# Fitting a minibinder to dolichol-phosphate mannosyltransferase

This site on dolichol-phosphate mannosyltransferase is a largely helical surface where aliphatic and aromatic side chains lie among lysines and serines. The chemical problem is to cover the greasy parts closely while leaving the polar groups access to water or a partner.

Target sequence: MISIIVPTYNEAGNIKELVKQIGTVLKSMRYEVIVIDDDSPDGTYKIARSLPKVRAFCRKRKRGLSSAVIDGFSHAKGEHILVMDADLSHPPKYLPKLIDRLKDHDLVIGSRLVKGGSVQEWPFHRKLLSFGARMISRPLTSVKDTMSGFFAFRREIIKDVKLNGLGYKILLEVIVKGKAKKISEVPFTFVNRGVGESKITGNVCFEYLQQVSSLMFYKIKNLKH

Starting binder, 63 residues: GPDEFEDEANLTDDQRAERLLTYLLPIAMIMGKENPLAREVLQFIADNFAGTPFGRRAAAILQ

Backbone model:
């Protein structure tokens, strides 16, 4: 069974269509959708809890997307976990390919940055920042798309692993702290839904530096015991 | 790339640590010693890599 973790904040306009598309592409598979909602004022939680194969959880006074994804891991019943955004930027048509790749790999990443991957309508400075983020993380991993919010893994790779949820995205922490032996990047086209996509702020950059430094520190401590 | 991973497989733990320190020390300097994580990182480097340029630099920043 596959547990699909979908963190939400103000996704009332998207969540119904997302779940419909997931159901279409996975209709022959056993799956659940776990929605972790950060107390959306727009009714996202109420909509999500009414949808088929959805288990919805509402968090009061909760922090950000990474912590929502970690909470989703604790609710997952499947041996395979998939993470994706609610806004349809991760087209559900790619789900069967990610899931199929888990037959031979422990962690499978939907990647915008490998051959065949792309991002619709990214301005050039966003592409440059994405490249810079990849280069800063090179001492930790050879994965190209370390900021992907679209990935799947065998639940066992995070068994007994403490995930802190530092930073904007959780993938890099899963790569570094998790027990994956075989990692694959699967190309996909990221669909940019418009509003707010150019809002990489100083806070996001600083949070990324904090995440990378925390994970490098984690690795050095493990080398020194 | 793939060549870097093959090279890393042949490295000693000290060589792996030095590769990480090359990135980690400048990042901690950018974050500033008043940042709690940066201070903890600098203190760890000063204590555990004292005989290296990394340890000496970290100690100088903390004084």
């Amino acid at each position: 069974m596959i547990s699909i973790i979908v963190p939400t904040y103000n996704e009332a306009g998207n969540i119904k269509e997302l779940v419909k598309q997931i159901g279409t592409v996975l209709k022959s598979m056993r799956y659940e959708v776990i929605v972790i909602d950060d107390d959306s004022p727009d009714g996202t939680y109420k909509i999500a809890r009414s949808l088929p194969k959805v288990r919805a959880f509402c968090r009061k006074r909760k922090r950000g997307l990474s912590s929502a994804v970690i909470d989703g891991f604790s609710h997952a019943k499947g041996e395979h976990i998939l993470v994706m955004d609610a806004d349809l930027s991760h087209p559900p048509k790619y789900l069967p390919k990610l899931i199929d790749r888990l037959k031979d790999h422990d962690l499978v990443i939907g990647s915008r940055l490998v051959k065949g991957g792309s991002v619709q309508e990214w301005p050039f400075h966003r592409k440059l920042l994405s490249f810079g983020a990849r280069m800063i993380s090179r001492p930790l991993t050879s994965v190209k798309d370390t900021m992907s919010g679209f990935f799947a893994f065998r639940r066992e790779i995070i068994k007994d692993v403490k995930l802190n949820g530092l930073g904007y995205k959780i993938l890099l922490e899963v790569i570094v702290k998790g027990k994956a032996k075989k990692i694959s990047e699967v190309p996909f086209t990221f669909v940019n839904r418009g509003v707010g996509e150019s809002k990489i702020t100083g806070n996001v950059c600083f949070e990324y530096l904090q995440q990378v430094s925390s994970l490098m520190f984690y690795k050095i401590k493990n080398l020194k015991h | 790339g793939p060549d870097e991973f093959e090279d890393e497989a042949n490295l000693t733990d000290d060589q792996r640590a030095e590769r990480l320190l090359t990135y980690l020390l400048p990042i901690a300097m950018i974050m500033g010693k008043e940042n709690p994580l940066a201070r903890e990182v600098l203190q760890f480097i000063a204590d555990n890599f004292a005989g290296t340029p990394f340890g000496r630099r970290a100690a100088a920043i903390l004084q």

All structures and changes in binding here are computed predictions, not measurements. Each round mutates the template, meaning the best binder so far.

## Round 1: Leu21 to Phe, Tyr23 to Arg

This variant is predicted to bind far worse. In the template, Leu21 rests against target Ile220, and Tyr23 against target Pro139 and Met216. The variant cannot be placed reliably, so its contacts are unknown. Crowding by phenylalanine or a charge on a nonpolar patch could each be responsible.

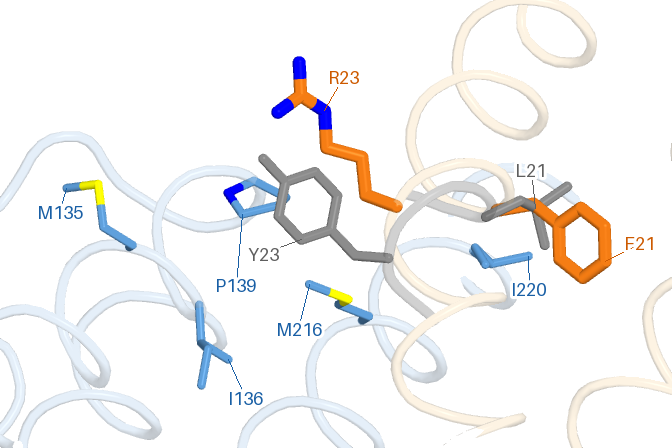
Leu21 to Phe and Tyr23 to Arg near target Pro139, Met216 and Ile220, with old side chains gray, new ones orange and target residues blue. The close-ups each come from a single predicted structure, whose polar contacts are dashed; only those that persist from model to model count as bonds in the text.

## Round 2: Phe49 to Leu

Predicted binding is far worse. Phe49 reaches from a binder loop to target Ile220 and Lys224, and with leucine no dependable arrangement emerges. Both side chains are hydrophobic, which suggests that the ring's size or flat shape matters.

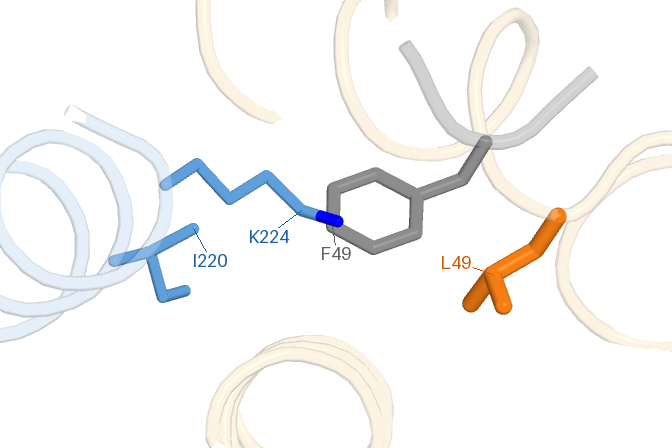
Phe49 to Leu beside target Ile220 and Lys224.

## Round 3: Ile30 to Thr

The mutant is predicted to bind much worse. Ile30, in the binder's second helix, only grazes target Leu209, and the mutant's placement is uncertain. So light a contact does not explain the loss, though a polar threonine might disturb the binder's own packing.

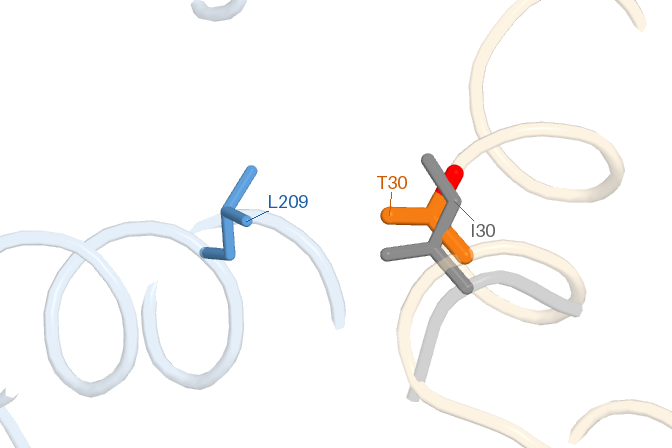
Ile30 to Thr beside target Leu209.

## Round 4: Phe5 to His, Arg16 to Trp

Together these are predicted to bind worse. Phe5, in the first helix, lies against target Ser142, whereas histidine keeps no lasting contact. Trp16 meets target Leu223 as arginine does. The lost contact is a plausible cause, but neither mutation is tested alone.

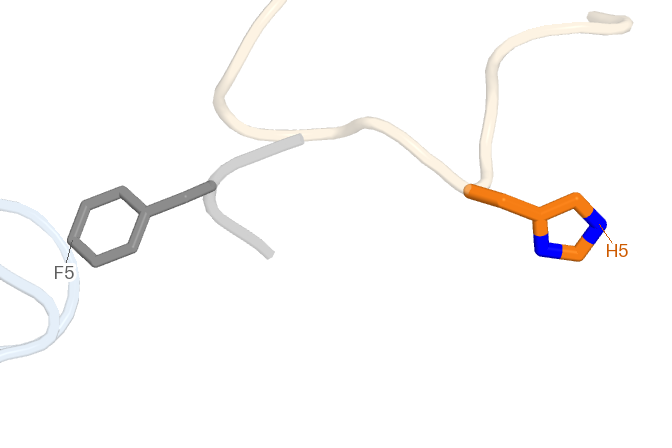
Phe5 to His, with the old binder overlaid on the new pose and no target residue near enough to draw.

## Round 5: Tyr23 to Leu, Ile27 to Val

The prediction is for worse binding. From the second helix, Tyr23 covers target Pro139 and Met216, while Ile27 covers target Leu209 and Met216. The new complex is uncertain, but both replacements are smaller and may leave this nonpolar patch underfilled.

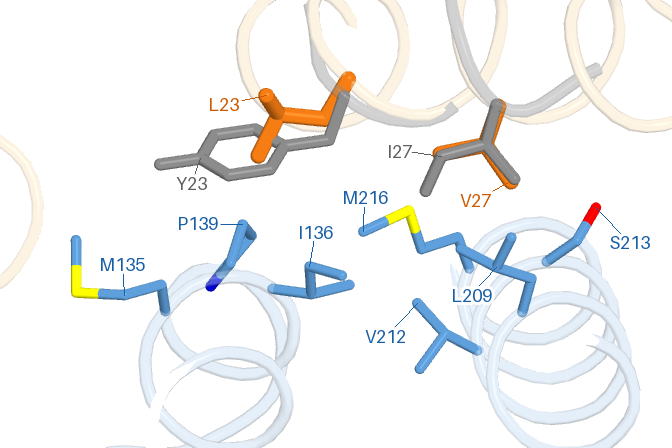
Tyr23 to Leu and Ile27 to Val near target Pro139, Leu209 and Met216.

## Round 6: Leu37 to Gln, Glu40 to Val

This third-helix pair is predicted to bind worse. Leu37 sits against target Gln210 and Ser214, but glutamine merely brushes the former. Val40 retains glutamate's contact with target Phe217. Leucine's packing may be worth more than a polar side chain, even among polar neighbours, although valine could also contribute to the loss.

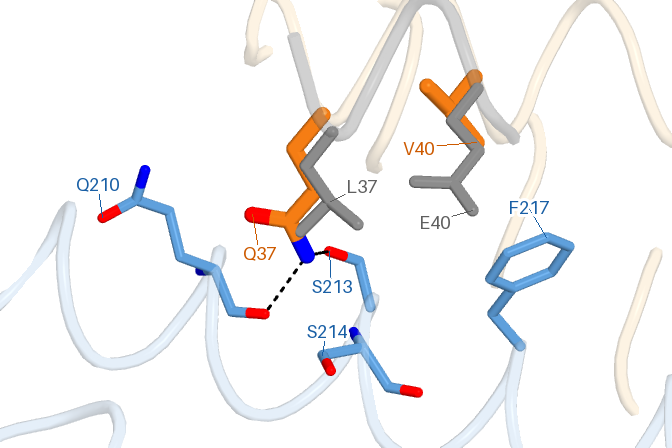
Leu37 to Gln and Glu40 to Val near target Gln210, Ser214 and Phe217.

## Round 7: Phe5 to Leu, Ile30 to Lys

Modelled binding is worse. The template's Phe5 meets target Ser142 and its Ile30 skims target Leu209, while the variant yields no trustworthy contacts. Losing the ring may hurt, as may another polar residue at position 30.

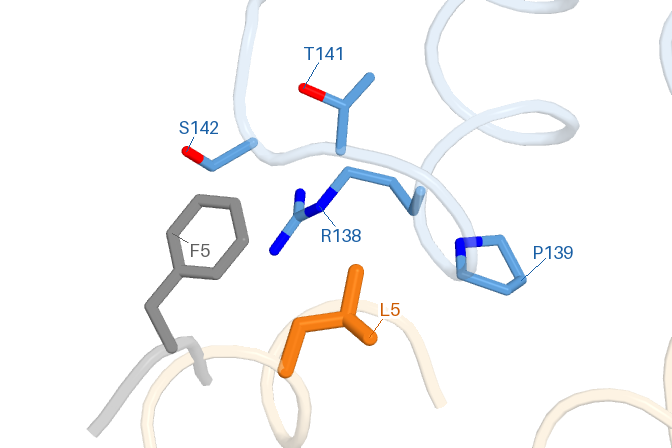
Phe5 to Leu, overlaid on the template's pose, near target Arg138, Pro139 and Ser142.

## Round 8: Asp14 to Glu, Glu40 to Tyr

This design is predicted to bind far worse. Asp14 has no persistent target partner, and Glu40 leans on target Phe217. Pairing two aromatic rings can be favorable, but it takes room. Tyrosine may not fit, though without a reliable complex the cause stays open.

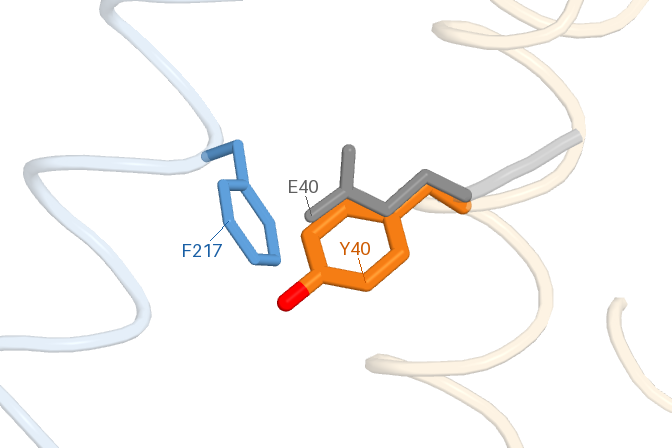
Glu40 to Tyr beside target Phe217.

## Round 9: Met31 to Tyr, Asn35 to Ser

Much worse binding is predicted. Met31 nestles against target Phe206 and Gln210, both lightly touched by the binder's loop residue Asn35. Where the variant sits is unclear. A rigid ring may fit less well than flexible methionine, and serine has less reach than asparagine.

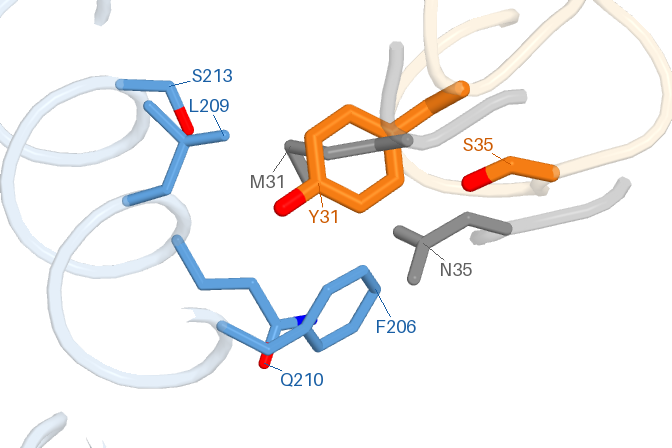
Met31 to Tyr and Asn35 to Ser near target Phe206 and Gln210.

## Round 10: Leu20 to Phe, Leu24 to Phe

The double mutant is predicted to bind far worse. These leucines are central: Leu20 contacts target Pro139, Met216, Lys219 and Ile220, and Leu24 contacts target Ser213, Met216 and Phe217. No convincing complex results, perhaps because the larger rings hold the helices apart. The starting binder remains the template.

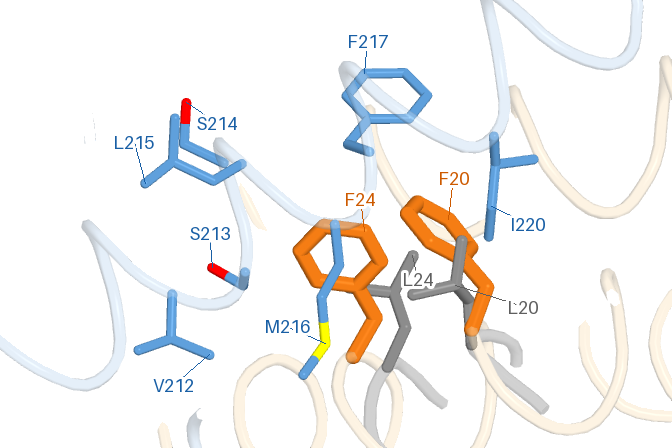
Leu20 to Phe and Leu24 to Phe, overlaid on the template's pose, near target Ser213, Met216, Phe217 and Ile220.

## Round 11: Glu4 to Asp, Arg16 to Asp

This variant is predicted to bind better and becomes the template. Glu4 has no stable target contact, but Asp4 lies against target His105 and hydrogen-bonds to it and to target Ser184. Asp16 still meets target Leu223, although binder Asp13 no longer does. The new hydrogen bonds may explain the gain, but the two mutations are not separated.

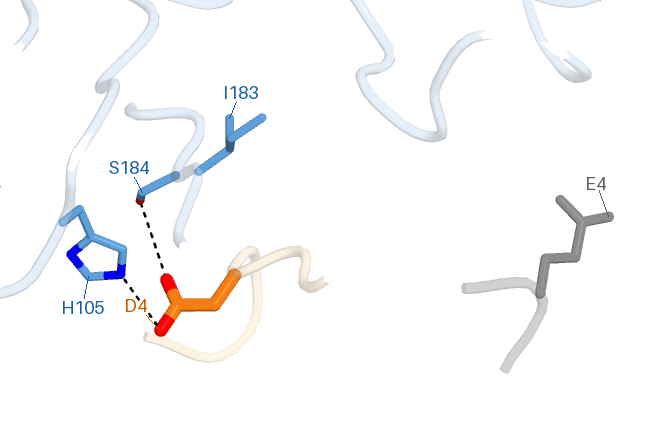
Glu4 to Asp near target His105, Ile183 and Ser184, with the old binder overlaid on the new pose.

## Round 12: Asp16 to Arg, Phe44 to Tyr

Predicted binding is better, and both mutations join Asp4 in the template. The restored Arg16 touches target Leu223, as aspartate does. Tyr44 keeps phenylalanine's contacts with target Phe217 and Lys221, adding a hydroxyl that may suit this partly polar edge.

Elsewhere, binder Asp13, Leu20 and Leu24 pick up target Leu223, Pro139 and Phe217, respectively, while binder Tyr23 loses target Ile136. The benefit may come from this resettling, and neither mutation can take sole credit.

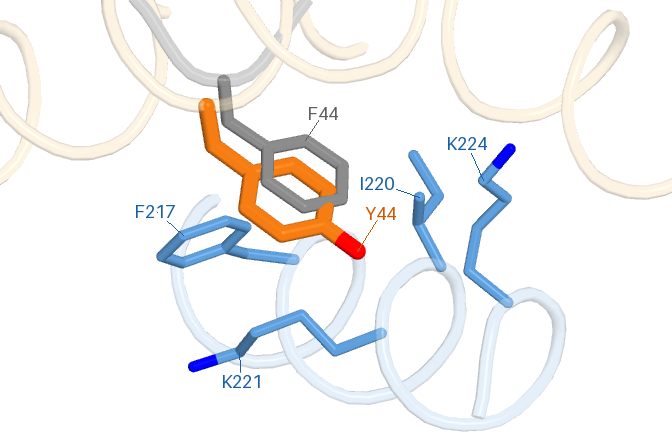
Phe44 to Tyr near target Phe217, Ile220, Lys221 and Lys224.

## Round 13: Ala17 to Ile

The mutant is predicted to bind better and is carried forward. Alanine, in the second helix, scarcely reaches target Ile220 and Leu223, whereas isoleucine presses against target Leu223 and Lys224. Binder Tyr23 also regains target Ile136, and binder Asn48 meets target Lys224. The larger side chain probably fills spare room, with the lysine's carbon chain serving as a nonpolar surface.

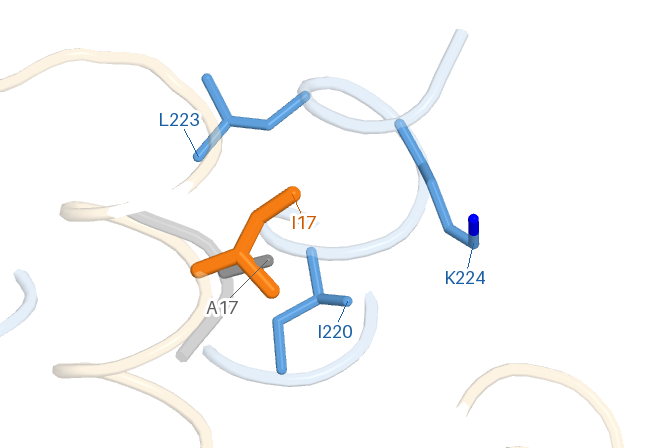
Ala17 to Ile near target Ile220, Leu223 and Lys224.

## Round 14: Glu40 to Met, Phe49 to Asp

The pair is predicted to bind far worse. In the template, Glu40 contacts target Phe217, and Phe49 contacts target Ile220 and Lys224. The variant's geometry is unresolved. Losing the ring is a likely cause, given round 2, though methionine may contribute.

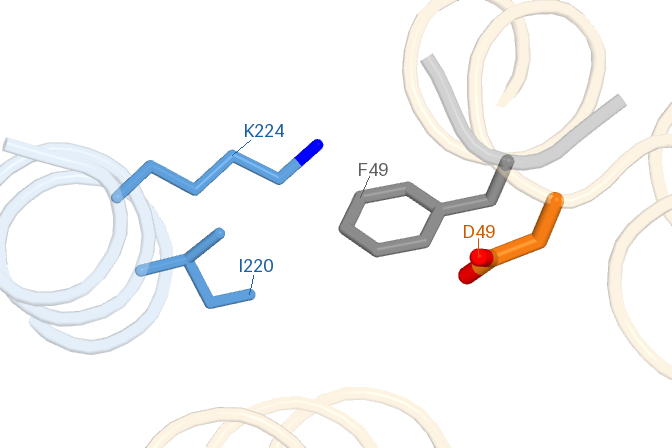
Phe49 to Asp beside target Ile220 and Lys224.

## Round 15: Glu8 to Asp, Ala50 to Pro

Predicted binding is essentially unchanged, so the template stays. Shortening Glu8 removes only a glancing contact with target Arg138, and loop position 50 has no regular target partner with either residue. Both appear peripheral.

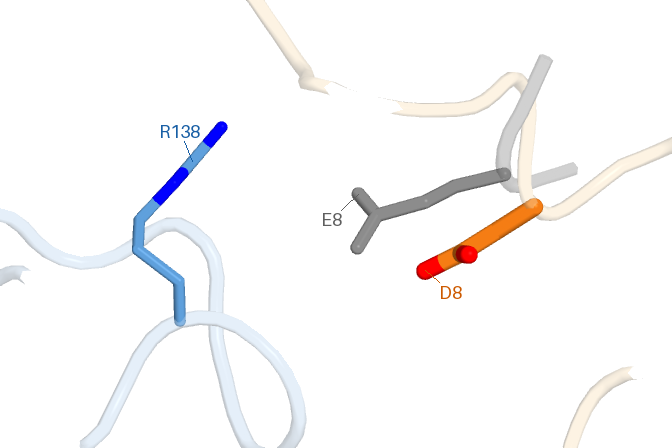
Glu8 to Asp beside target Arg138.

## The resulting design

The best design comes from round 13. It differs from the start by Glu4 to Asp, Ala17 to Ile and Phe44 to Tyr, and is predicted to bind far better, with a confidently modelled interface.

Final sequence: GPDDFEDEANLTDDQRIERLLTYLLPIAMIMGKENPLAREVLQYIADNFAGTPFGRRAAAILQ

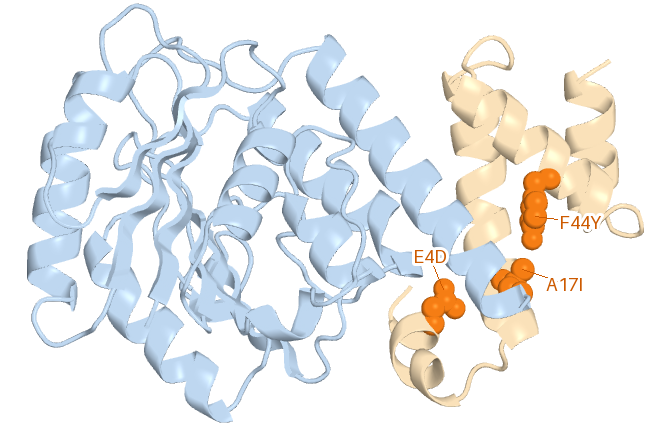
The whole final complex, with the target pale blue, the binder pale orange and side chains that differ from the start as orange spheres.

## What this target wants from a binder

The predictions favor a closely fitted hydrophobic face on the binder's second helix. Aliphatic Leu20, Leu21, Leu24 and Ile27, with aromatic Tyr23, cover the patch around target Pro139, Met216, Phe217 and Ile220. Binder Ile17 extends that face to target Leu223 and Lys224.

Around this core, they favor aromatic rings at binder positions 44 and 49, where target hydrophobes adjoin lysines, and nonpolar Ile30, Met31 and Leu37 near target Leu209 and Gln210. Single mutations support Ile17, Ile30 and Phe49, while the other preferences rest on paired changes. Asp4 is retained, but its hydrogen bonds are not among the final contacts.

The predictions argue against enlarging the central leucines to rings, shrinking Tyr23 and Ile27 together, removing the ring at 49, or putting polar side chains at 30 and 37. Added bulk appears most useful where a small side chain falls just short of the target.